# A nanobody against a RelE/ParE family toxin

A leucine on a helix of the target, met by several nanobody side chains at once, is the landmark of this site. The target is a type II toxin-antitoxin system RelE/ParE family toxin from Caulobacteraceae. Every structure and binding effect described here is computed, not measured.

Target sequence: MAGEIRVRIVKWTTPAQQSAERFLDLLLGLNSLAAKRASEEIQAATRRLVYMPTPGRASQRWPGARELSLVRWKKLIVFKILPDRISVIAFLDARQDLDVIDLSEV

Starting nanobody: QVQLQESGGGLVQPGGSLRLSCAASGSVSSLSGMGWYRQAPGKQRELVAAIINDGVTNYADSVKGRFTISRDNAKNTVYLQMNSLKPEDTAVYYCTAADLHALQRYWGQGTQVTVSS

This is the structural model for those sequences.
Amino acid sequence: MAGEIRVRIVKWTTPAQQSAERFLDLLLGLNSLAAKRASEEIQAATRRLVYMPTPGRASQRWPGARELSLVRWKKLIVFKILPDRISVIAFLDARQDLDVIDLSEV
Amino acid sequence: QVQLQESGGGLVQPGGSLRLSCAASGSVSSLSGMGWYRQAPGKQRELVAAIINDGVTNYADSVKGRFTISRDNAKNTVYLQMNSLKPEDTAVYYCTAADLHALQRYWGQGTQVTVSS
Repeated sequence: MAGEIRVRIVKWTTPAQQSAERFLDLLLGLNSLAAKRASEEIQAATRRLVYMPTPGRASQRWPGARELSLVRWKKLIVFKILPDRISVIAFLDARQDLDVIDLSEV
Repeated sequence: QVQLQESGGGLVQPGGSLRLSCAASGSVSSLSGMGWYRQAPGKQRELVAAIINDGVTNYADSVKGRFTISRDNAKNTVYLQMNSLKPEDTAVYYCTAADLHALQRYWGQGTQVTVSS
């Protein structure tokens, strides 16, 4: 029952939000039901970030960050747990070359 | 980069059939879905049919039961079988593809379908 303070809010950086929005817009242009399901899965992932004590896994690639996979969509949510908020710093394709992506300034 | 090439358009009588093809070339292994839009003169481009990688299809209400989309993954080609054609189906038909990994959308040049009244 010990857990994180549940008053934390989730904030998406502008690049992360733009990536997620672009993904959903492209999917909507093909299949509105699939887009609705993907949106719901992203929202559910966001709720898990708020309510779980240690959501996702520690990133080996980006020290200080954590990662949550959306396996159905092959997407990776990269985030930091800060004292006052959870900051989603990237929404990435899990199959891209993640080693060349620099998130150290975020 | 992905290039899309449509074929199979033409002139057909009402009640007739046509089969459109769209072949994708270039960086095709990352494509997440393909489909067809159409645009009649003076109208907005509208979705006709699409198929995503898990095989799920989507159709505009106006074509359900008459049109069938299918895919040949070995050839990176999608087909639109158009049966029971009506004058209202007259439009330029555009192939589209989406790469949900790279967040890109691609369009073909379009192929004219004319259903003579």

Numbering runs sequentially along each chain rather than following an antibody scheme. That leucine is the target's Leu30, and binder Ala50, Ile52 and Ala98 rest against it. All substitutions are in the binder, and each candidate is built from and compared with the running best, initially the starting nanobody.

## The loops around the target's helix

Does p.Gly33Tyr with p.His101Ile give the target a stronger partner? No, a far weaker one is predicted. Binder Gly33 in CDR1 grazes target Leu30, while His101 in CDR3 lies against target Lys74 and hydrogen-bonds to Asp93 and Arg95. The candidate has no reliable placement on the target. A crowding tyrosine or the loss of histidine's polar groups could each be responsible.

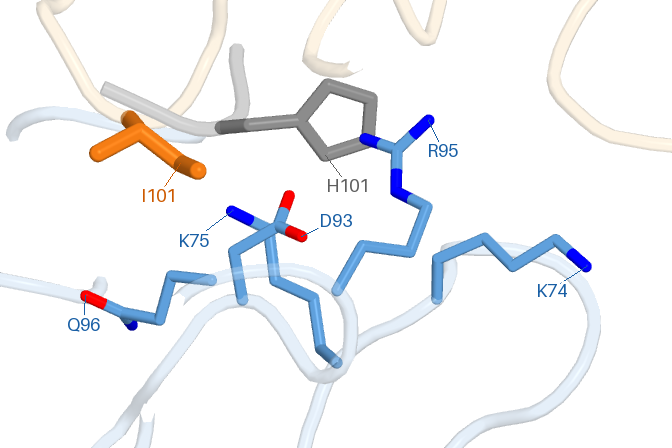
The p.His101Ile substitution near target Lys74, Asp93 and Arg95, with the old side chain gray, the new one orange and target residues blue. Only one of the repeated predictions is pictured each time, with dashes for its possible hydrogen bonds; the text follows the consensus of the predictions, so the two can differ.

Could p.Ser30Glu, p.Ile52Phe and p.Ala98Met together boost binding? No, predicted binding falls sharply. Binder Ser30 in CDR1 only brushes target Arg95, but Ile52 in CDR2 and Ala98 in CDR3 both press on target Leu30. Enlarging both may overfill that space, although the candidate's uncertain position leaves the cause open.

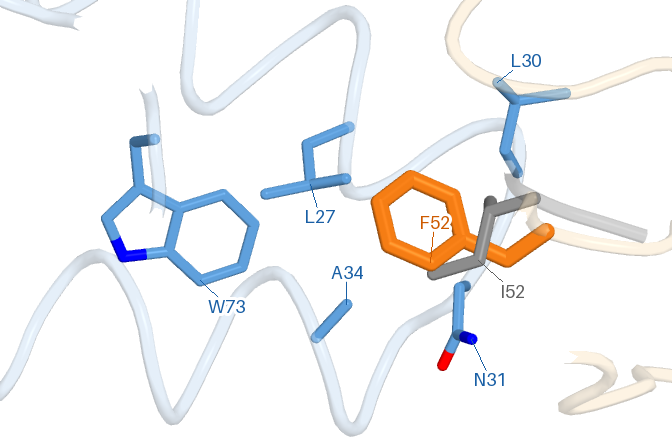
The p.Ile52Phe substitution beside target Leu27, Leu30 and Asn31.

Is it true that p.Met34Phe with p.Leu103Val would impair recognition? True, recognition is predicted to suffer greatly. Binder Met34 in CDR1 hardly reaches target Leu30, whereas Leu103 in CDR3 nestles among target Ser19, Arg22, Phe23 and Leu26, with a backbone hydrogen bond to Arg22. No dependable complex emerges, and this pair cannot show which substitution is at fault.

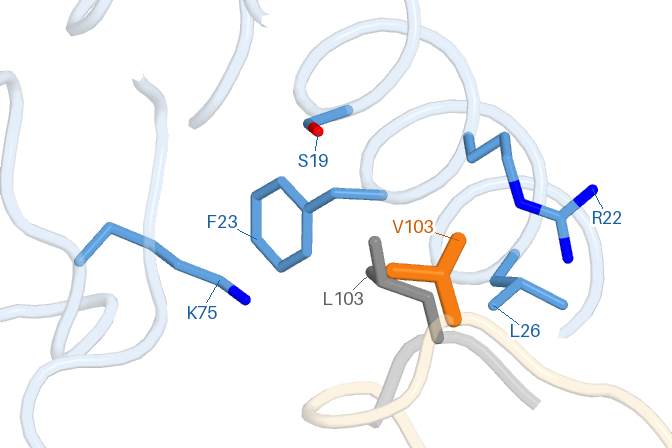
The p.Leu103Val substitution among target Ser19, Arg22, Phe23 and Leu26.

## The CDR2 edge and the CDR3 tip

Do p.Asn58Asp, p.His101Met and p.Ala102Leu make a stronger partner? Yes, a far stronger one is predicted, and it becomes the running best. In CDR2, binder Asp58 stays against target Asn31, but its hydrogen bond goes to the backbone of target Ser32 instead of Leu30. Met101 gives up histidine's hydrogen bonds and its contact with target Lys74, lying along Asp93, Arg95 and Gln96; a flexible chain may fit their nonpolar stretches well. Position 102 has no lasting contact before or after. Binder Leu100 also reaches target Leu30, while framework Tyr37 loses its hydrogen bond to the backbone of target Gly29. The credit belongs to the trio as a whole.

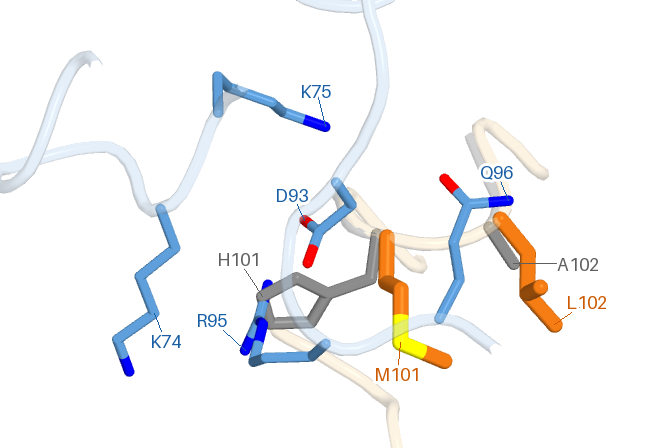
The p.His101Met and p.Ala102Leu substitutions, with target Asp93, Arg95 and Gln96.

Could p.Ile52Leu boost binding? No, predicted binding stays about level, and Ile52 remains. Either isomer rests on target Leu30, as might be expected of similarly sized hydrocarbon chains. Binder Leu100 loses touch with Leu30 at no evident cost.

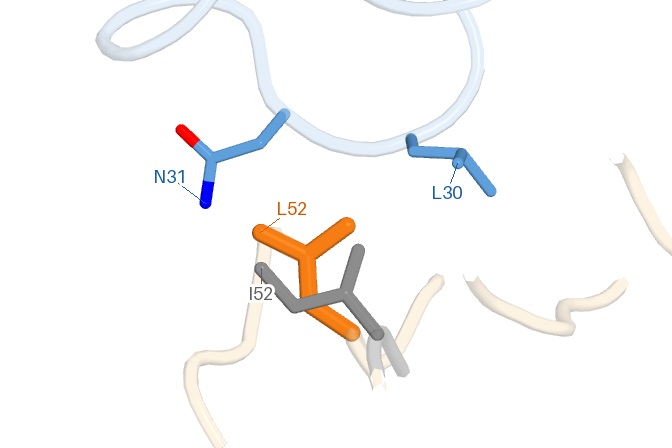
The p.Ile52Leu substitution beside target Leu30 and Asn31.

Would p.Ile52Leu combined with p.Asp58His impair recognition? Yes, predicted recognition is worse. Binder Leu52 now touches target Leu27 as well as Leu30, Tyr37 regains its bond to target Gly29, and Leu100 again leaves Leu30. His58 still meets target Asn31 but lacks aspartate's hydrogen bond to the backbone of target Ser32. Since Leu52 alone is neutral, histidine is the likelier culprit, perhaps through that missing bond.

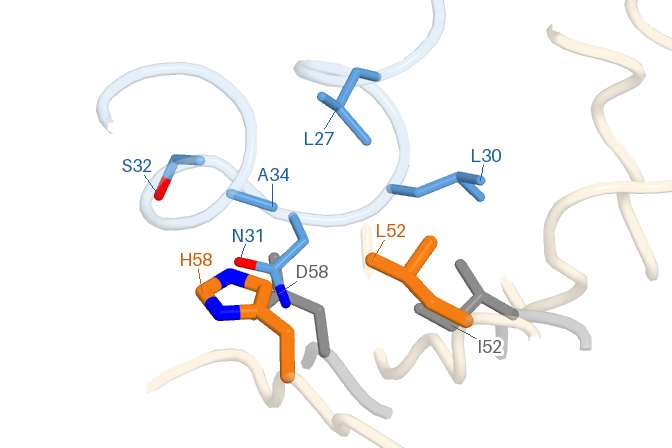
The p.Asp58His and p.Ile52Leu substitutions near target Leu27, Leu30, Asn31 and Ser32.

## The body of CDR3

Does p.Leu103Val on its own give a stronger partner? No, the prediction is a far weaker one, with no trustworthy docking. Valine is shorter than leucine and branches next to the backbone, so it probably cannot fill the space among target Ser19, Arg22, Phe23 and Leu26. This substitution could by itself explain the earlier result alongside p.Met34Phe.

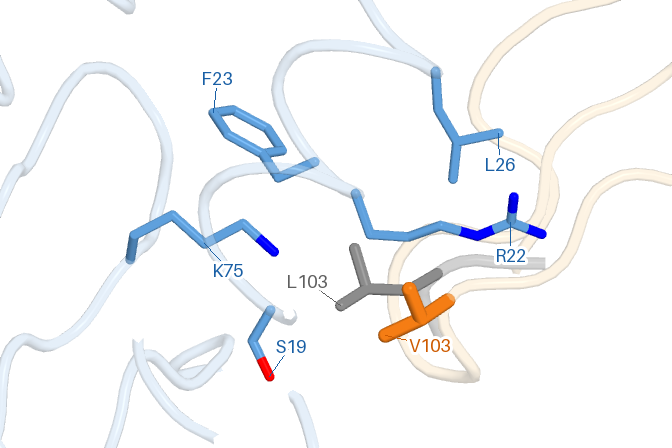
The p.Leu103Val variant laid onto the earlier design's pose, near target Ser19, Arg22, Phe23 and Leu26.

Could p.Ile52Ala, p.Asp99Asn and p.Leu103Arg boost binding? No, computed binding drops steeply, and the nanobody's position becomes uncertain. Alanine shortens a side chain that covers target Leu30, and asparagine removes a CDR3 charge that only skims target Leu26. Arginine brings a positive charge to a largely oily patch beside target Arg22. That seems unfavorable, but the effects cannot be separated.

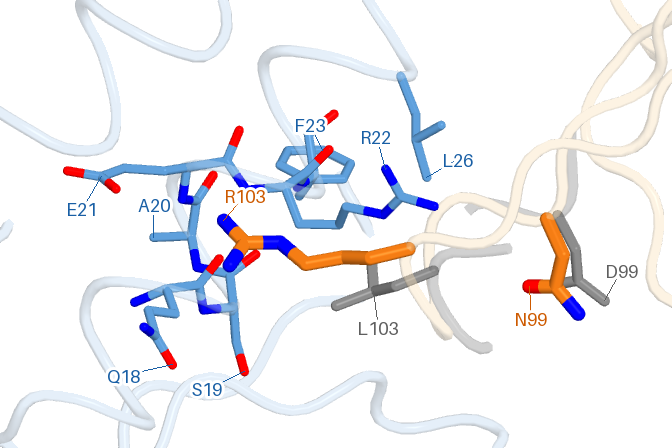
The p.Leu103Arg and p.Asp99Asn variant laid onto the earlier design's pose, near target Arg22, Phe23 and Leu26.

Is it true that p.Ser32Asn, p.Leu100Arg and p.Met101Leu would impair recognition? True, and severely in the prediction. Binder Ser32 in CDR1 has only a glancing contact with target Leu30, and Met101 lies along target Asp93, Arg95 and Gln96. Leu100 covers target Phe23, Leu26, Leu27 and Leu30, and its backbone bonds to Lys75. Burying arginine there is plausibly costly, though without a credible complex the blame stays shared.

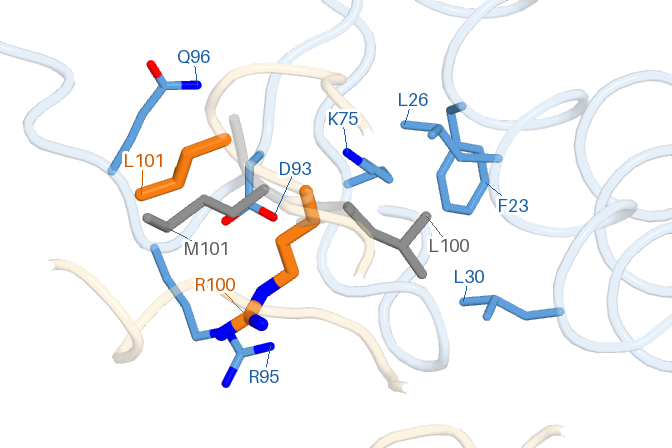
The p.Leu100Arg and p.Met101Leu substitutions near target Phe23, Leu26, Asp93 and Arg95.

## The rim and CDR1

Does p.Val56Ser with p.Gln104Glu offer the target a stronger partner? Yes, a stronger one is predicted, and both substitutions join the running best. Before and after, binder position 56 in CDR2 just grazes target Asn31, and position 104 in CDR3 grazes target Arg22 and Leu26. Binder Tyr37 recovers its bond to target Gly29, and Leu100 lets go of Leu30. Those shifts also occur in a weaker candidate, so the contacts do not explain the gain. Glutamate may feel some attraction to Arg22, but no salt bridge appears.

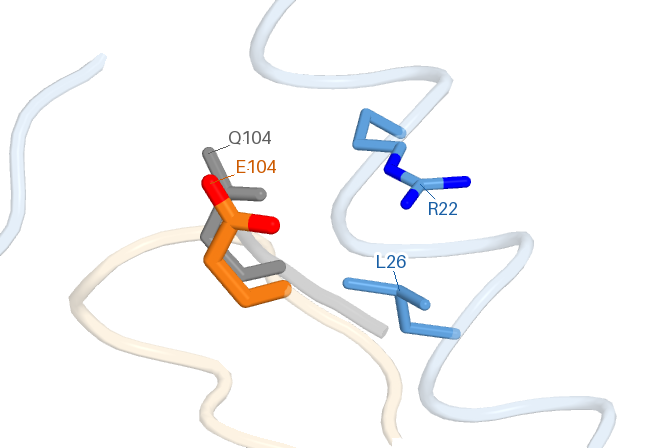
The p.Gln104Glu substitution near target Arg22 and Leu26.

Could p.Leu31Ile boost binding? No, binding is expected to stay much the same, and Leu31 is kept. Neither side chain at this CDR1 position makes sustained contact with the target.

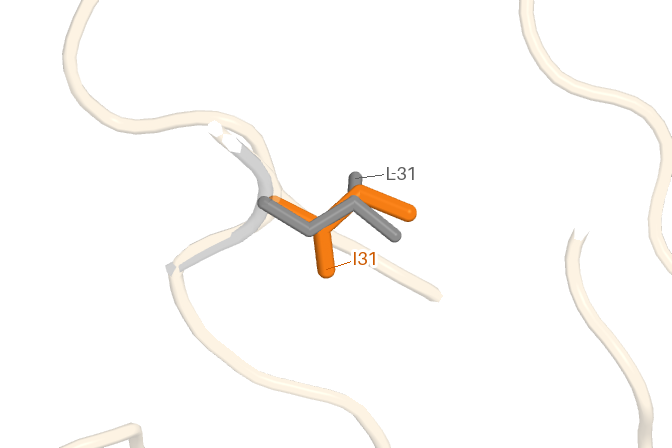
The p.Leu31Ile substitution, with no target residue close enough to be drawn.

Would p.Gly33Leu impair recognition? Yes, predicted recognition deteriorates drastically. Binder Gly33 sits just within reach of target Leu30, and with leucine there the nanobody finds no convincing placement. The spot may lack room for the side chain, or the loop may need a backbone shape that glycine allows.

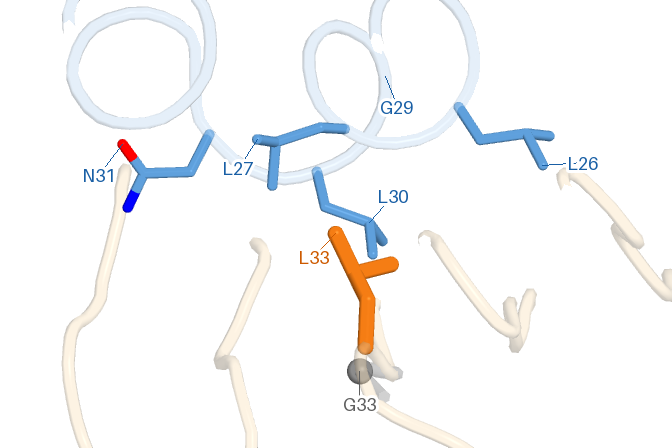
The p.Gly33Leu variant laid onto the earlier design's pose, near target Leu26, Gly29 and Leu30.

Does p.Gly33Arg make a stronger partner? No, a far weaker one is predicted, again without a reliable complex. A long charged chain beside target Leu30 fares as poorly as an oily one, which points to size or backbone shape more than polarity.

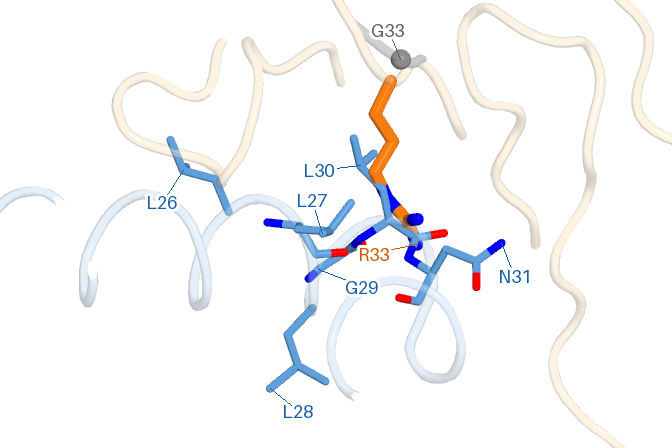
The p.Gly33Arg variant laid onto the earlier design's pose, near target Leu26, Gly29 and Leu30.

Could p.Gly33Trp, p.Ala50Leu and p.Asp58Gln boost binding? No, modelled binding is far poorer, and the docking is unresolved. The first two add bulk beside target Leu30, and glutamine replaces the aspartate that bonds to the backbone of target Ser32. Given the single substitutions at position 33, tryptophan could be enough, so little is learned about the other two.

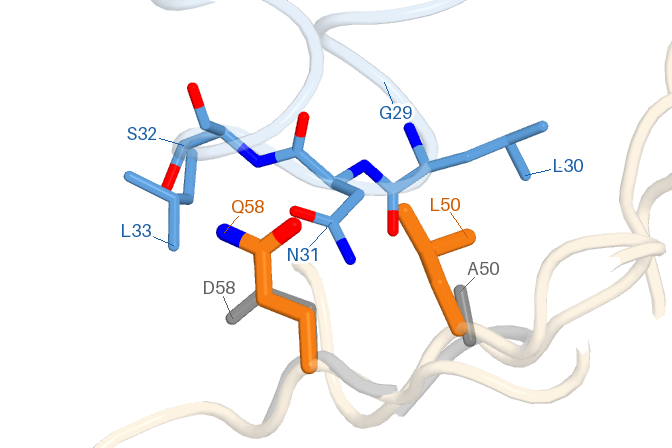
The p.Asp58Gln and p.Ala50Leu substitutions, laid onto the earlier design's pose near target Leu30, Asn31 and Ser32.

Is it true that p.Ser32Asp would impair recognition? Not true; predicted recognition improves, and this becomes the running best. Binder Ser32, which by now brushes target Arg95, gives way to an aspartate that forms a salt bridge with it. The charge pairing probably accounts for the gain, even though binder Leu100 loses contact with target Leu27.

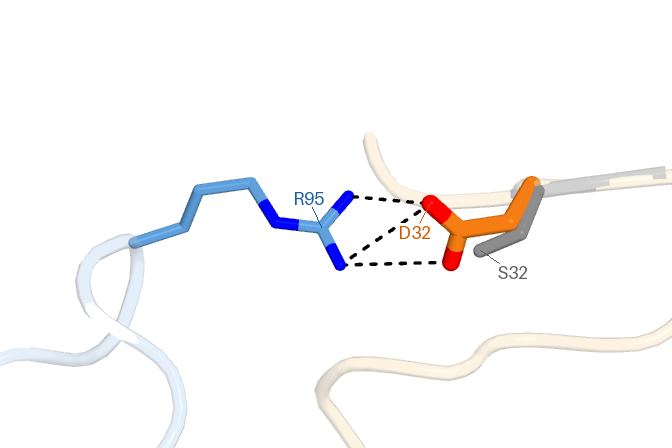
The p.Ser32Asp substitution beside target Arg95.

## CDR3 along the target's helix

Does p.Leu103Phe give the target a stronger partner? No, a far weaker one is predicted. The ring still touches target Ser19, Arg22, Phe23 and Leu26, but the backbone hydrogen bond to Arg22 disappears, as does the one from binder Arg105 to the backbone of target Asp25. Binder Asp58 gains a bond to target Ser32 and Leu100 regains Leu27, without making up the difference. The larger ring may push CDR3 out of position.

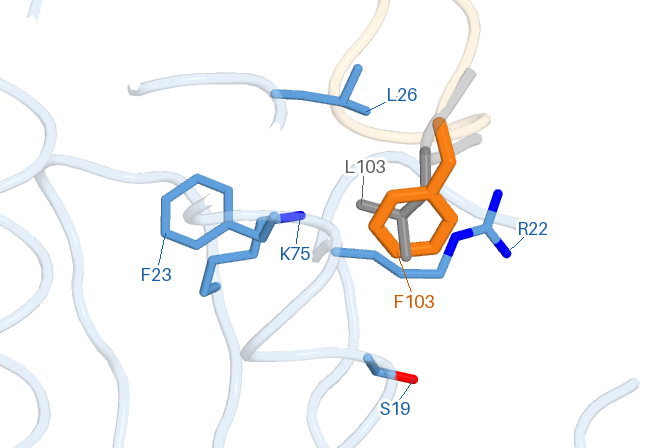
The p.Leu103Phe substitution among target Ser19, Arg22, Phe23 and Leu26.

Could p.Arg105Asn boost binding? No, predicted binding is about unchanged, so Arg105 stays. Both side chains lean on target Leu26, and asparagine trades the bond to the backbone of target Asp25 for one to Arg22. The two polar contacts appear roughly interchangeable.

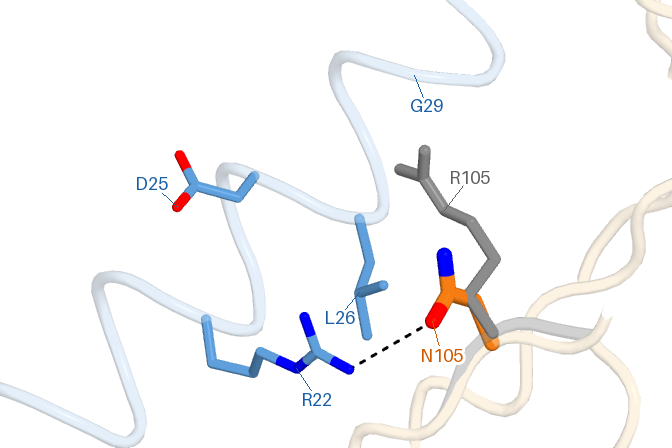
The p.Arg105Asn substitution near target Arg22, Asp25 and Leu26.

Would p.Leu103Gly impair recognition? Yes, the predicted loss is large. Glycine keeps the backbone bond to target Arg22 but has no side chain to fill the space among Ser19, Arg22, Phe23 and Leu26. Binder Leu100 regains target Leu27 and Arg105 bonds to the backbone of target Leu26, yet neither compensates. With the valine and phenylalanine results, this suggests that leucine's size and shape both matter.

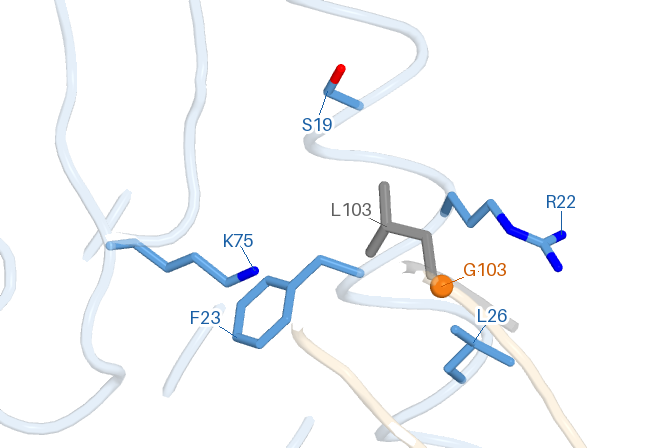
The p.Leu103Gly substitution among target Ser19, Arg22, Phe23 and Leu26.

## The whole interface

The best design overall carries p.Ser32Asp, p.Val56Ser, p.Asn58Asp, p.His101Met, p.Ala102Leu and p.Gln104Glu. It is predicted to bind far better than the start, with a confidently modelled interface.

Final nanobody: QVQLQESGGGLVQPGGSLRLSCAASGSVSSLDGMGWYRQAPGKQRELVAAIINDGSTDYADSVKGRFTISRDNAKNTVYLQMNSLKPEDTAVYYCTAADLMLLERYWGQGTQVTVSS

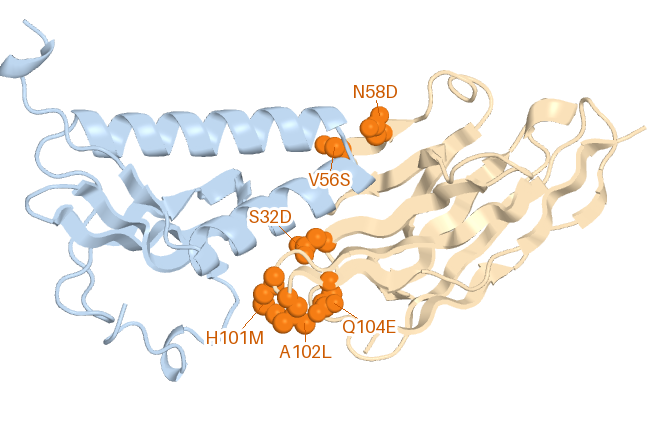
The final complex, with the target pale blue, the binder pale orange and the side chains that differ from the start as orange spheres.

The predictions favor a close nonpolar fit to the target's helix. Binder Leu103 and Leu100 cover target Phe23 and Leu26, with backbone bonds to Arg22 and Lys75 respectively, while Ala50 and either isoleucine or leucine at 52 meet target Leu30.

Around that core, they favor aspartate at binder position 32 to pair with target Arg95. Asp58 by the target's Ser32 backbone, Met101 along target Asp93, Arg95 and Gln96, and Leu102, Ser56 and Glu104 are supported only in the combinations tested. Binder positions 31 and 105 tolerate the replacements tried.

The clearest things to avoid are a large side chain in place of binder Gly33 and either shrinking or enlarging Leu103. Extra bulk around target Leu30 and arginine in the oily patch also look unfavorable, though that evidence comes largely from combined substitutions.